Side-chain changes in a minibinder against cob(I)yrinic acid a,c-diamide adenosyltransferase

The target was cob(I)yrinic acid a,c-diamide adenosyltransferase from Bacteria candidate phyla.

Target sequence: MPKQKGLIHLYTGDGKGKTTAALGLALRAIGAGKSVAIIQFMKKGIYSEHQAIKKYRLPILIEAYGLGYYKIMGDKKPKRAHQKAAQKALQRVRDLIASKKYDLIILDEINVAIGFGLIDINEVIEVLTTGNQQPTLVLTGRRAHPQLKKIANLITEMKKIKHYFDFGQKARKGIEY

Starting binder: QNELIEEVEMPSPIEGEYVTFRLYSDGNLKAFYSDKNGKVVAEKTSSAKGKDEEEIVAIMFSMEEEMVQEANQ

Predicted starting complex, target first:
């Protein structure tokens, strides 16, 4: 099959739905016989999407590289450890692009890693724009850097209109994680 | 005692500028916007009391976005 040049999708904003939209796209892509990888920044442990992919043997590569949010909720790990983890995730993305095995690569929460200053925006731009037959790349997370907005072919902003967290509902397994 | 629990810098999209966040033991979350010379030119305060990790990060990014918008005016 002839390769199509991939496009850059950016899912951002302060509303719920950014990662969920990317996961929905992954499901659609594998349904069409496309190859999908998901690299998660900032996240540690196993989220429910990891369990679903394993349990149902979905043909999606999913890997989490984060150590949790930097300096939040008692995080004592030095900034350099968080930077190293974000760099490993970005290097993995480079390797997956170079492999030419994937039609769709999701960089989940990369916007947050950039926002904490854990990874350099210019290095991210280089990864997204280098090469002549890149896969479709999807970046998620609140507060997308303006330079990402300039290069993205699709930008979806999830605007918070109303959220049950504002009324005391706590995060629920299978819904938020 | 109201102790400083954590301090974190987040780079602004405006080169050379940044926001310093300070989280205190009473749950106060303070943000200080610094210009290219390191001078604090704005501050905001919010509360992290009773909030989980994801909620705190959401508040921090919301505060930064507001401060960046104000600095860009």
């Amino acid at each position: 099959m002839p390769k199509q040049k991939g496009l850059i999708h950016l899912y951002t904003g302060d509303g719920k739905g950014k990662t969920t939209a990317a996961l929905g796209l992954a499901l659609r892509a594998i349904g069409a016989g496309k190859s999908v990888a998901i690299i998660q920044f900032m996240k540690k442990g196993i989220y429910s999407e990891h369990q679903a992919i394993k349990k149902y043997r979905l043909p999606i590569l999913i890997e989490a590289y984060g150590l949790g949010y930097y300096k939040i909720m008692g995080d004592k790990k030095p900034k350099r450890a968080h930077q190293k983890a974000a760099q490993k995730a970005l290097q993995r993305v480079r390797d997956l692009i170079a492999s030419k095995k994937y039609d769709l690569i999701i960089l989940d929460e990369i916007n947050v890693a950039i926002g904490f200053g854990l990874i350099d925006i210019n290095e991210v731009i280089e990864v997204l724009t280098t090469g002549n037959q890149q896969p479709t790349l999807v970046l998620t997370g609140r507060r997308a850097h303006p330079q990402l907005k300039k290069i993205a072919n699709l930008i979806t902003e999830m605007k918070k209109i109303k959220h049950y967290f504002d009324f005391g509902q706590k995060a629920r397994k299978g819904i938020e994680y | 005692q109201n102790e400083l629990i954590e301090e974190v810098e987040m780079p602004s999209p405006i080169e050379g500028e940044y926001v310093t966040f300070r989280l205190y033991s009473d749950g106060n979350l303070k943000a200080f916007y610094s210009d290219k010379n390191g001078k604090v030119v704005a501050e905001k305060t919010s509360s992290a009391k009773g909030k989980d990790e994801e909620e705190i990060v959401a508040i921090m990014f919301s505060m930064e976005e507001e401060m960046v918008q104000e600095a860009n005016q």

All structures and binding outcomes here were computed predictions, and none was measured experimentally.

Step 1 made E55L and V57F in the binder's helix. E55 had grazed target F165, and V57 had rested against target Y69, I72 and F116. Judged against the starting design, the pair greatly diminished predicted binding. No reliable pose emerged, possibly because phenylalanine was too large for the valine's space.

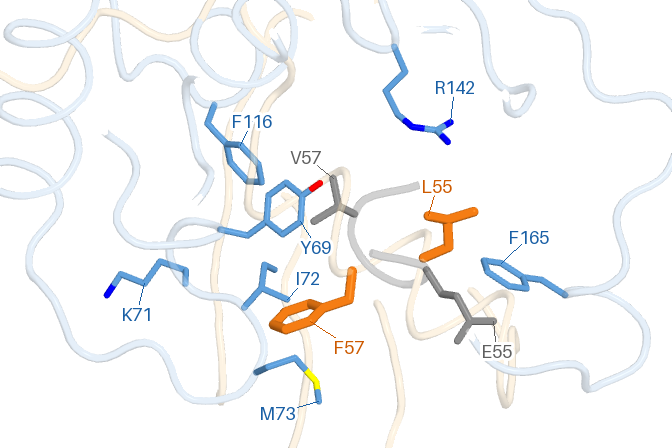
V57F and E55L near target Y69, I72, F116 and F165, with old side chains gray, new ones orange and target residues blue. Throughout, dashed lines are the polar contacts of just the one model drawn; some don't hold up in repeat predictions, and the text doesn't count them.

Step 2 made E53L and E54F in the helix. E53 had lain against target Y69, I72 and M73, while E54 had only brushed Y69. With these changes, predicted binding got worse. The binder's placement became uncertain, leaving no contacts to explain the loss.

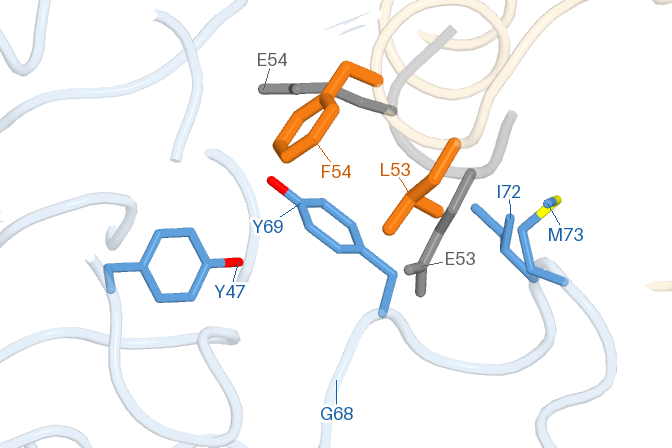
E53L and E54F near target Y69, I72 and M73.

Step 3 combined E6Y in the first strand with V57M. E6 had formed a salt bridge with target K71, and V57 had touched target Y69, I72 and F116. This binder was predicted to fall far short of the running best. It had no dependable pose, and either larger side chain may have crowded the interface.

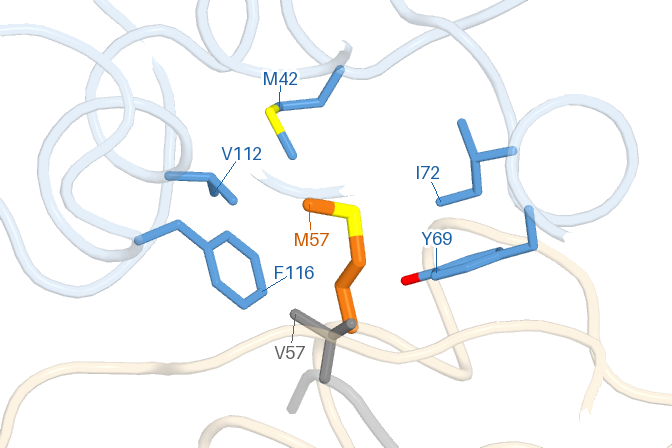
V57M near target Y69, I72 and F116.

Step 4 made E6Q and E53A, replacing the glutamate paired with target K71 and the one against target Y69, I72 and M73. The outcome was a more stable modelled complex, and both changes were carried forward. Q6 touched target K71 and I72 and hydrogen-bonded to the backbone of K71 and M73, while A53 touched target M73. Shedding charge beside this largely hydrophobic loop may have helped, though neither change was tested alone.

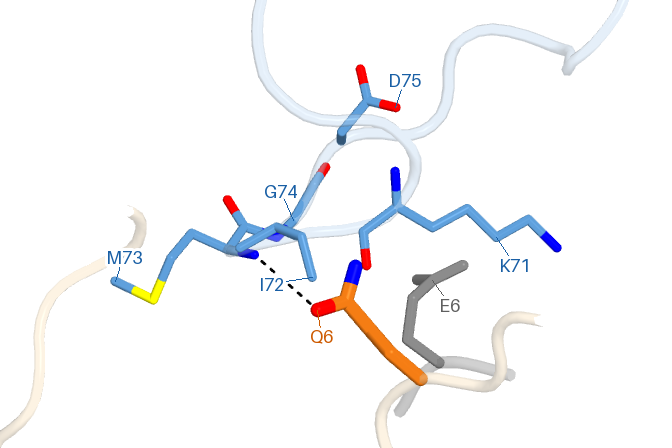
E6Q beside the target loop from K71 to D75.

Step 5 made P13Q in a loop and F61Q in the helix. P13 had touched target H145 and P146, and F61 had nestled among target V112, G115, F116, R142 and R143. What the pair did was sharply reduce predicted binding. No trustworthy pose remained, plausibly because glutamine could not replace the ring's broad nonpolar surface.

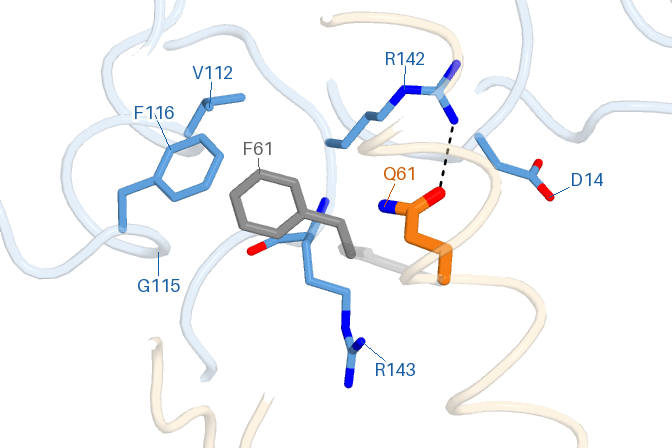
F61Q among target V112, G115, F116, R142 and R143.

Step 6 made M10I in the first strand and A58D in the helix, where the old residues had touched target F116 and R142, respectively. Judged against the running best, the pair improved predicted binding and was kept. I10 stayed on target F116, and D58 only grazed R142. However, binder S62 gained a hydrogen bond and E65 a salt bridge to that arginine. The backbone of binder P11 also bonded to target R143, while P13 lost target H145. Better engagement of the arginines may explain the gain.

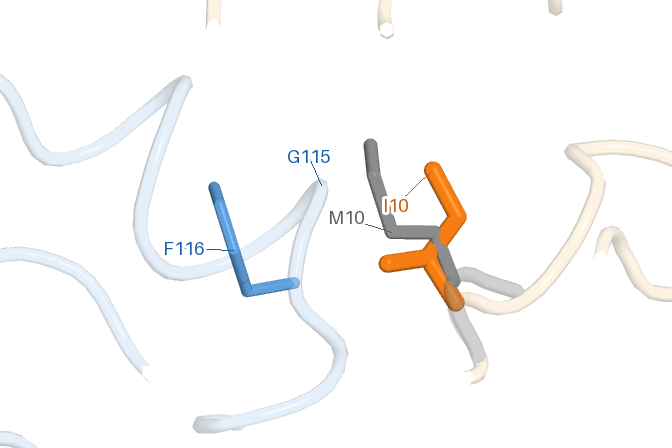
M10I beside target G115 and F116.

Step 7 made V57I and E65A in the helix. V57 had contacted target Y69, I72 and F116, and E65 had paired with target R142. Here predicted binding got worse. I57 kept the valine's partners and reached target R142, but A65 made no lasting contact. Binder E54 picked up a salt bridge to that arginine, while A53, E55 and I56 each lost some packing. Either the missing E65 charge or a shifted helix could have been responsible.

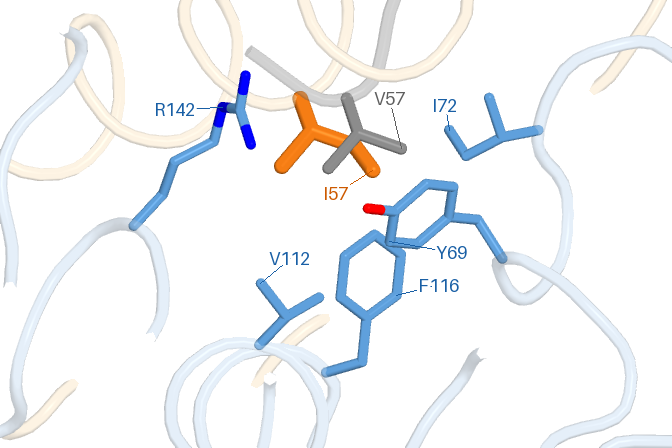
V57I among target Y69, I72, F116 and R142.

Step 8 made E9Y and I10A in the first strand. E9 had skimmed target F116, and I10 had leaned on it. The resulting binder was predicted to underperform the running best by a wide margin. It could not be placed reliably, perhaps because alanine was too short to cover the target ring.

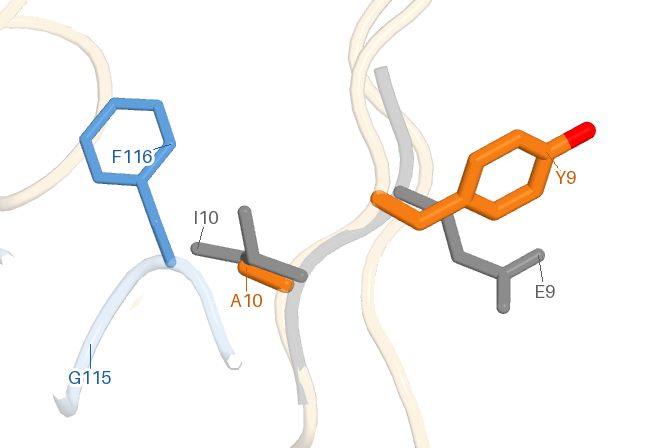
I10A and E9Y near target G115 and F116.

Step 9 made S62N and E65F, replacing the helix residues that held target R142 by a hydrogen bond and a salt bridge. The outcome was a much less stable modelled complex. N62 grazed target R143 and F65 lay against it, while binder P11 lost its backbone bond there. An aromatic contact apparently could not make up for the lost polar ones.

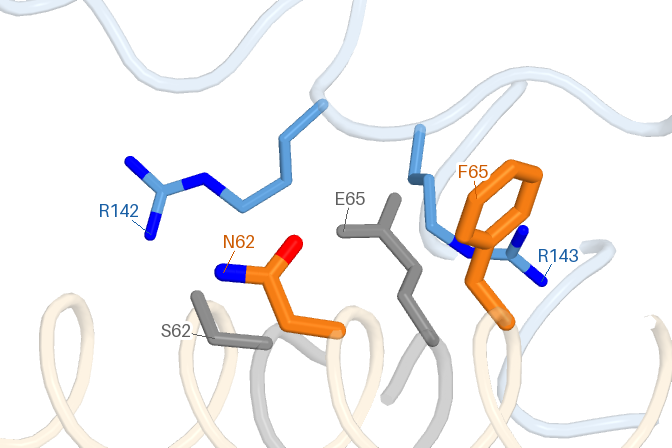
E65F and S62N beside target R142 and R143.

Step 10 made V8I in the first strand and P13F in the following loop. V8 had touched target Y70 and K71, and P13 had touched target R143 and P146. In effect, the pair left predicted binding about where it was, and it was not kept. F13 spread along target R143 to P146, but I8 touched only K71, and binder Q6 lost bonds to the target backbone. Gains and losses may have cancelled.

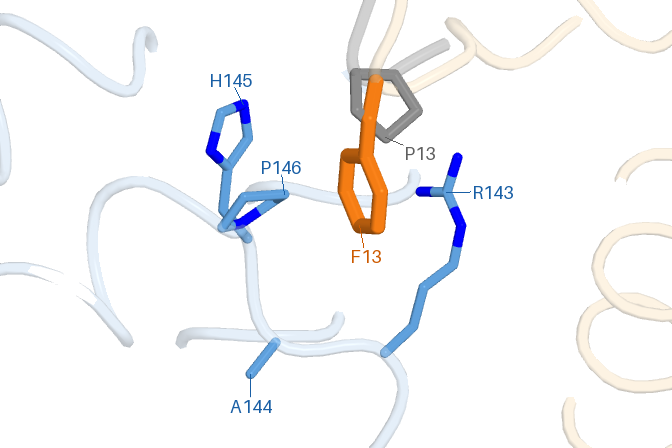
P13F beside target R143, A144, H145 and P146.

Step 11 made F61Y and S62D in the helix. F61 had occupied the site between target V112, G115, F116 and the two arginines, and S62 had hydrogen-bonded to target R142. Compared with the running best, predicted binding was greatly diminished. No convincing pose formed. The site may have lacked room for a hydroxyl, or aspartate may have overloaded an already acidic helix.

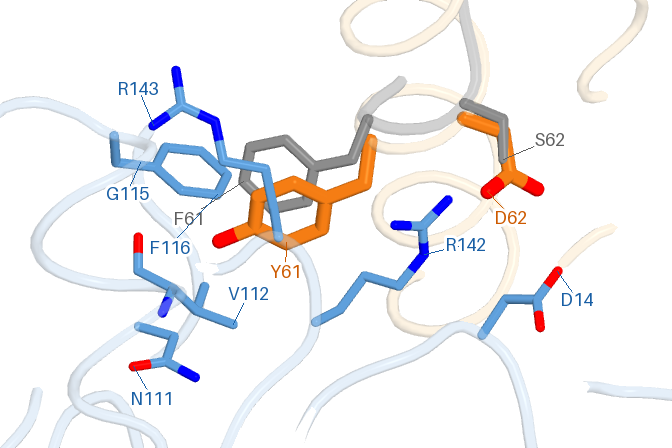
F61Y and S62D near target V112, F116, R142 and R143.

Step 12 made Q6Y and I10T in the first strand. Q6 had touched target K71 and bonded to the backbone of M73, G74 and D75, and I10 had covered target F116. For this pair, predicted binding got much worse. The pose was unresolved. Tyrosine may have fitted the target loop poorly, and threonine offered less nonpolar surface than isoleucine.

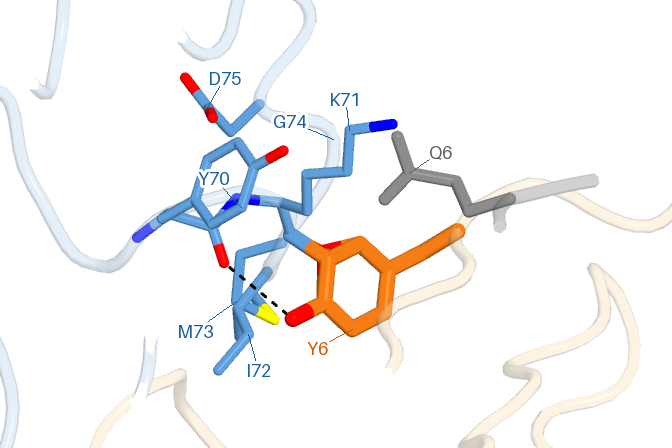
Q6Y beside target K71, M73, G74 and D75.

Step 13 made E54I and V57T in the helix. E54 had sat near the like charge of target E109, and V57 against target Y69, I72 and F116. This binder was predicted to trail far behind the running best. I54 met target Y69, but T57 lost target I72 and binder S62 lost its bond to R142. A hydroxyl in that hydrophobic patch may have cost more than any relief from repulsion.

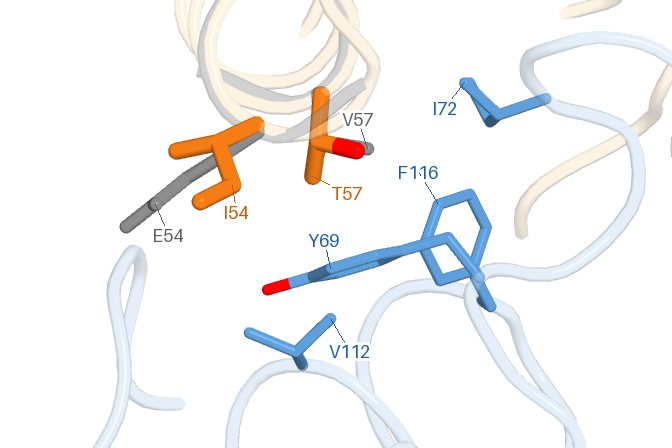
V57T and E54I near target Y69, I72 and F116.

Step 14 made E9L in the first strand and E64A in the helix. E9 had lightly touched target F116, and E64 had formed a salt bridge with target R143. The outcome was a strongly destabilized modelled complex. No reliable pose was found, and the lost charge pair seemed the likelier cause.

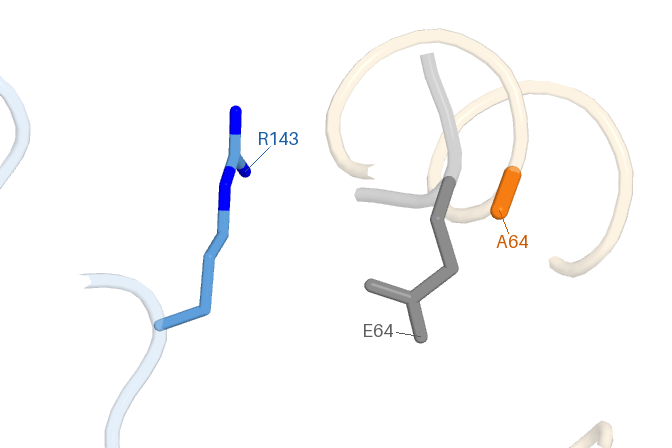
E64A beside target R143.

Step 15 made I5N in the first strand and D58W in the helix. I5 had made no consistent target contact, and D58 had grazed target R142. What these changes did was cut predicted binding steeply. Placement was uncertain. Tryptophan may have crowded the arginine, or asparagine may have weakened the binder's strand.

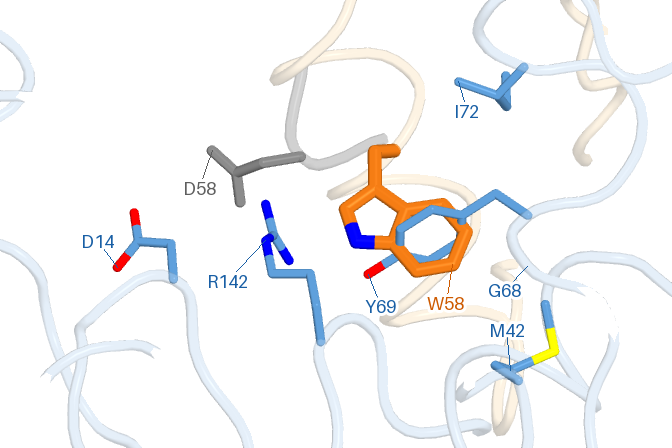
D58W near target D14, Y69 and R142.

Step 16 made I10M and E65L, where I10 had rested on target F116 and E65 had paired with target R142. Judged against the running best, the pair conferred much weaker predicted binding. M10 still met target F116, but L65 found no steady partner, binder S62 lost its bond to target R142, and binder F61 lost target F116. As in steps 7 and 9, removing the acid at position 65 was a plausible cause.

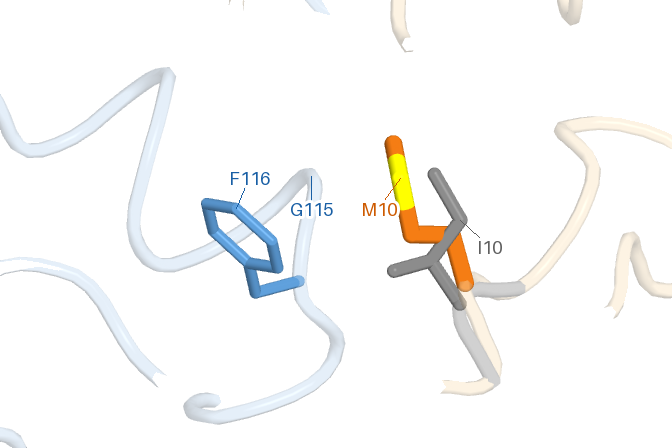
I10M near target G115 and F116.

Step 17 made E3K in a loop near the N-terminus and L23F in the second strand. Neither old residue had been in steady contact with the target. With this pair, predicted binding got better, and both changes were kept. F23 reached target I72, K3 made no lasting contact, and binder Q6 lost backbone bonds to target M73 and G74. The added hydrophobic contact probably helped, although a charge effect from K3 could not be excluded.

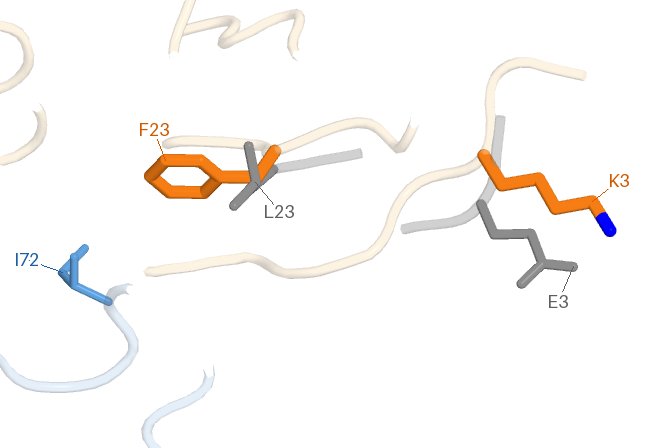
L23F and E3K, shown with target I72.

The best design overall came from step 17 and carried E3K, E6Q, M10I, L23F, E53A and A58D. It was predicted to bind far better than the start, with a confidently modelled interface.

Final binder: QNKLIQEVEIPSPIEGEYVTFRFYSDGNLKAFYSDKNGKVVAEKTSSAKGKDAEEIVDIMFSMEEEMVQEANQ

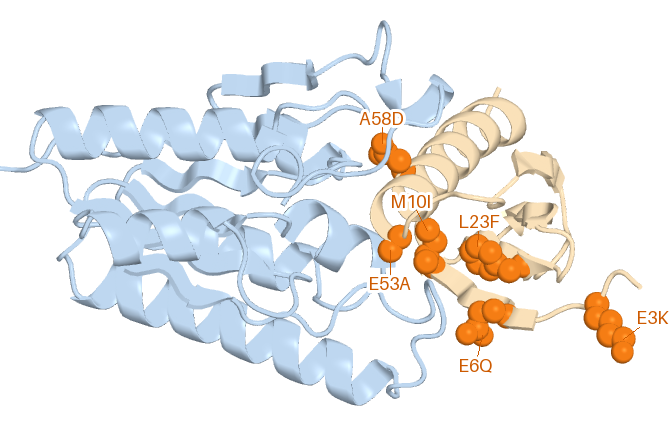
The whole final complex, with the target pale blue, the binder pale orange and side chains that differ from the start as orange spheres.

The predictions favored a closely fitted hydrophobic center, though paired changes left each residue's role an inference. Binder V57 sat against target Y69, I72 and F116, and binder F61 lay among target V112, G115, F116, R142 and R143. Around them, binder I10, P11 and M60 covered target F116, while F23, I56 and M60 covered target I72. Uncharged binder residues suited the rest of that target loop, with Q6 and V8 on K71 and a small A53 on Y69 and M73.

Beside this center, the predictions favored acidic and polar partners for the target's arginines. In the final model, binder D58 and E65 formed salt bridges with target R142, S62 hydrogen-bonded to it, and E64 paired with target R143. The changes to avoid, going by the predicted losses, were removing those acids, enlarging V57 or making it polar, putting polar groups at position 61, shrinking I10 and placing tyrosine at position 6.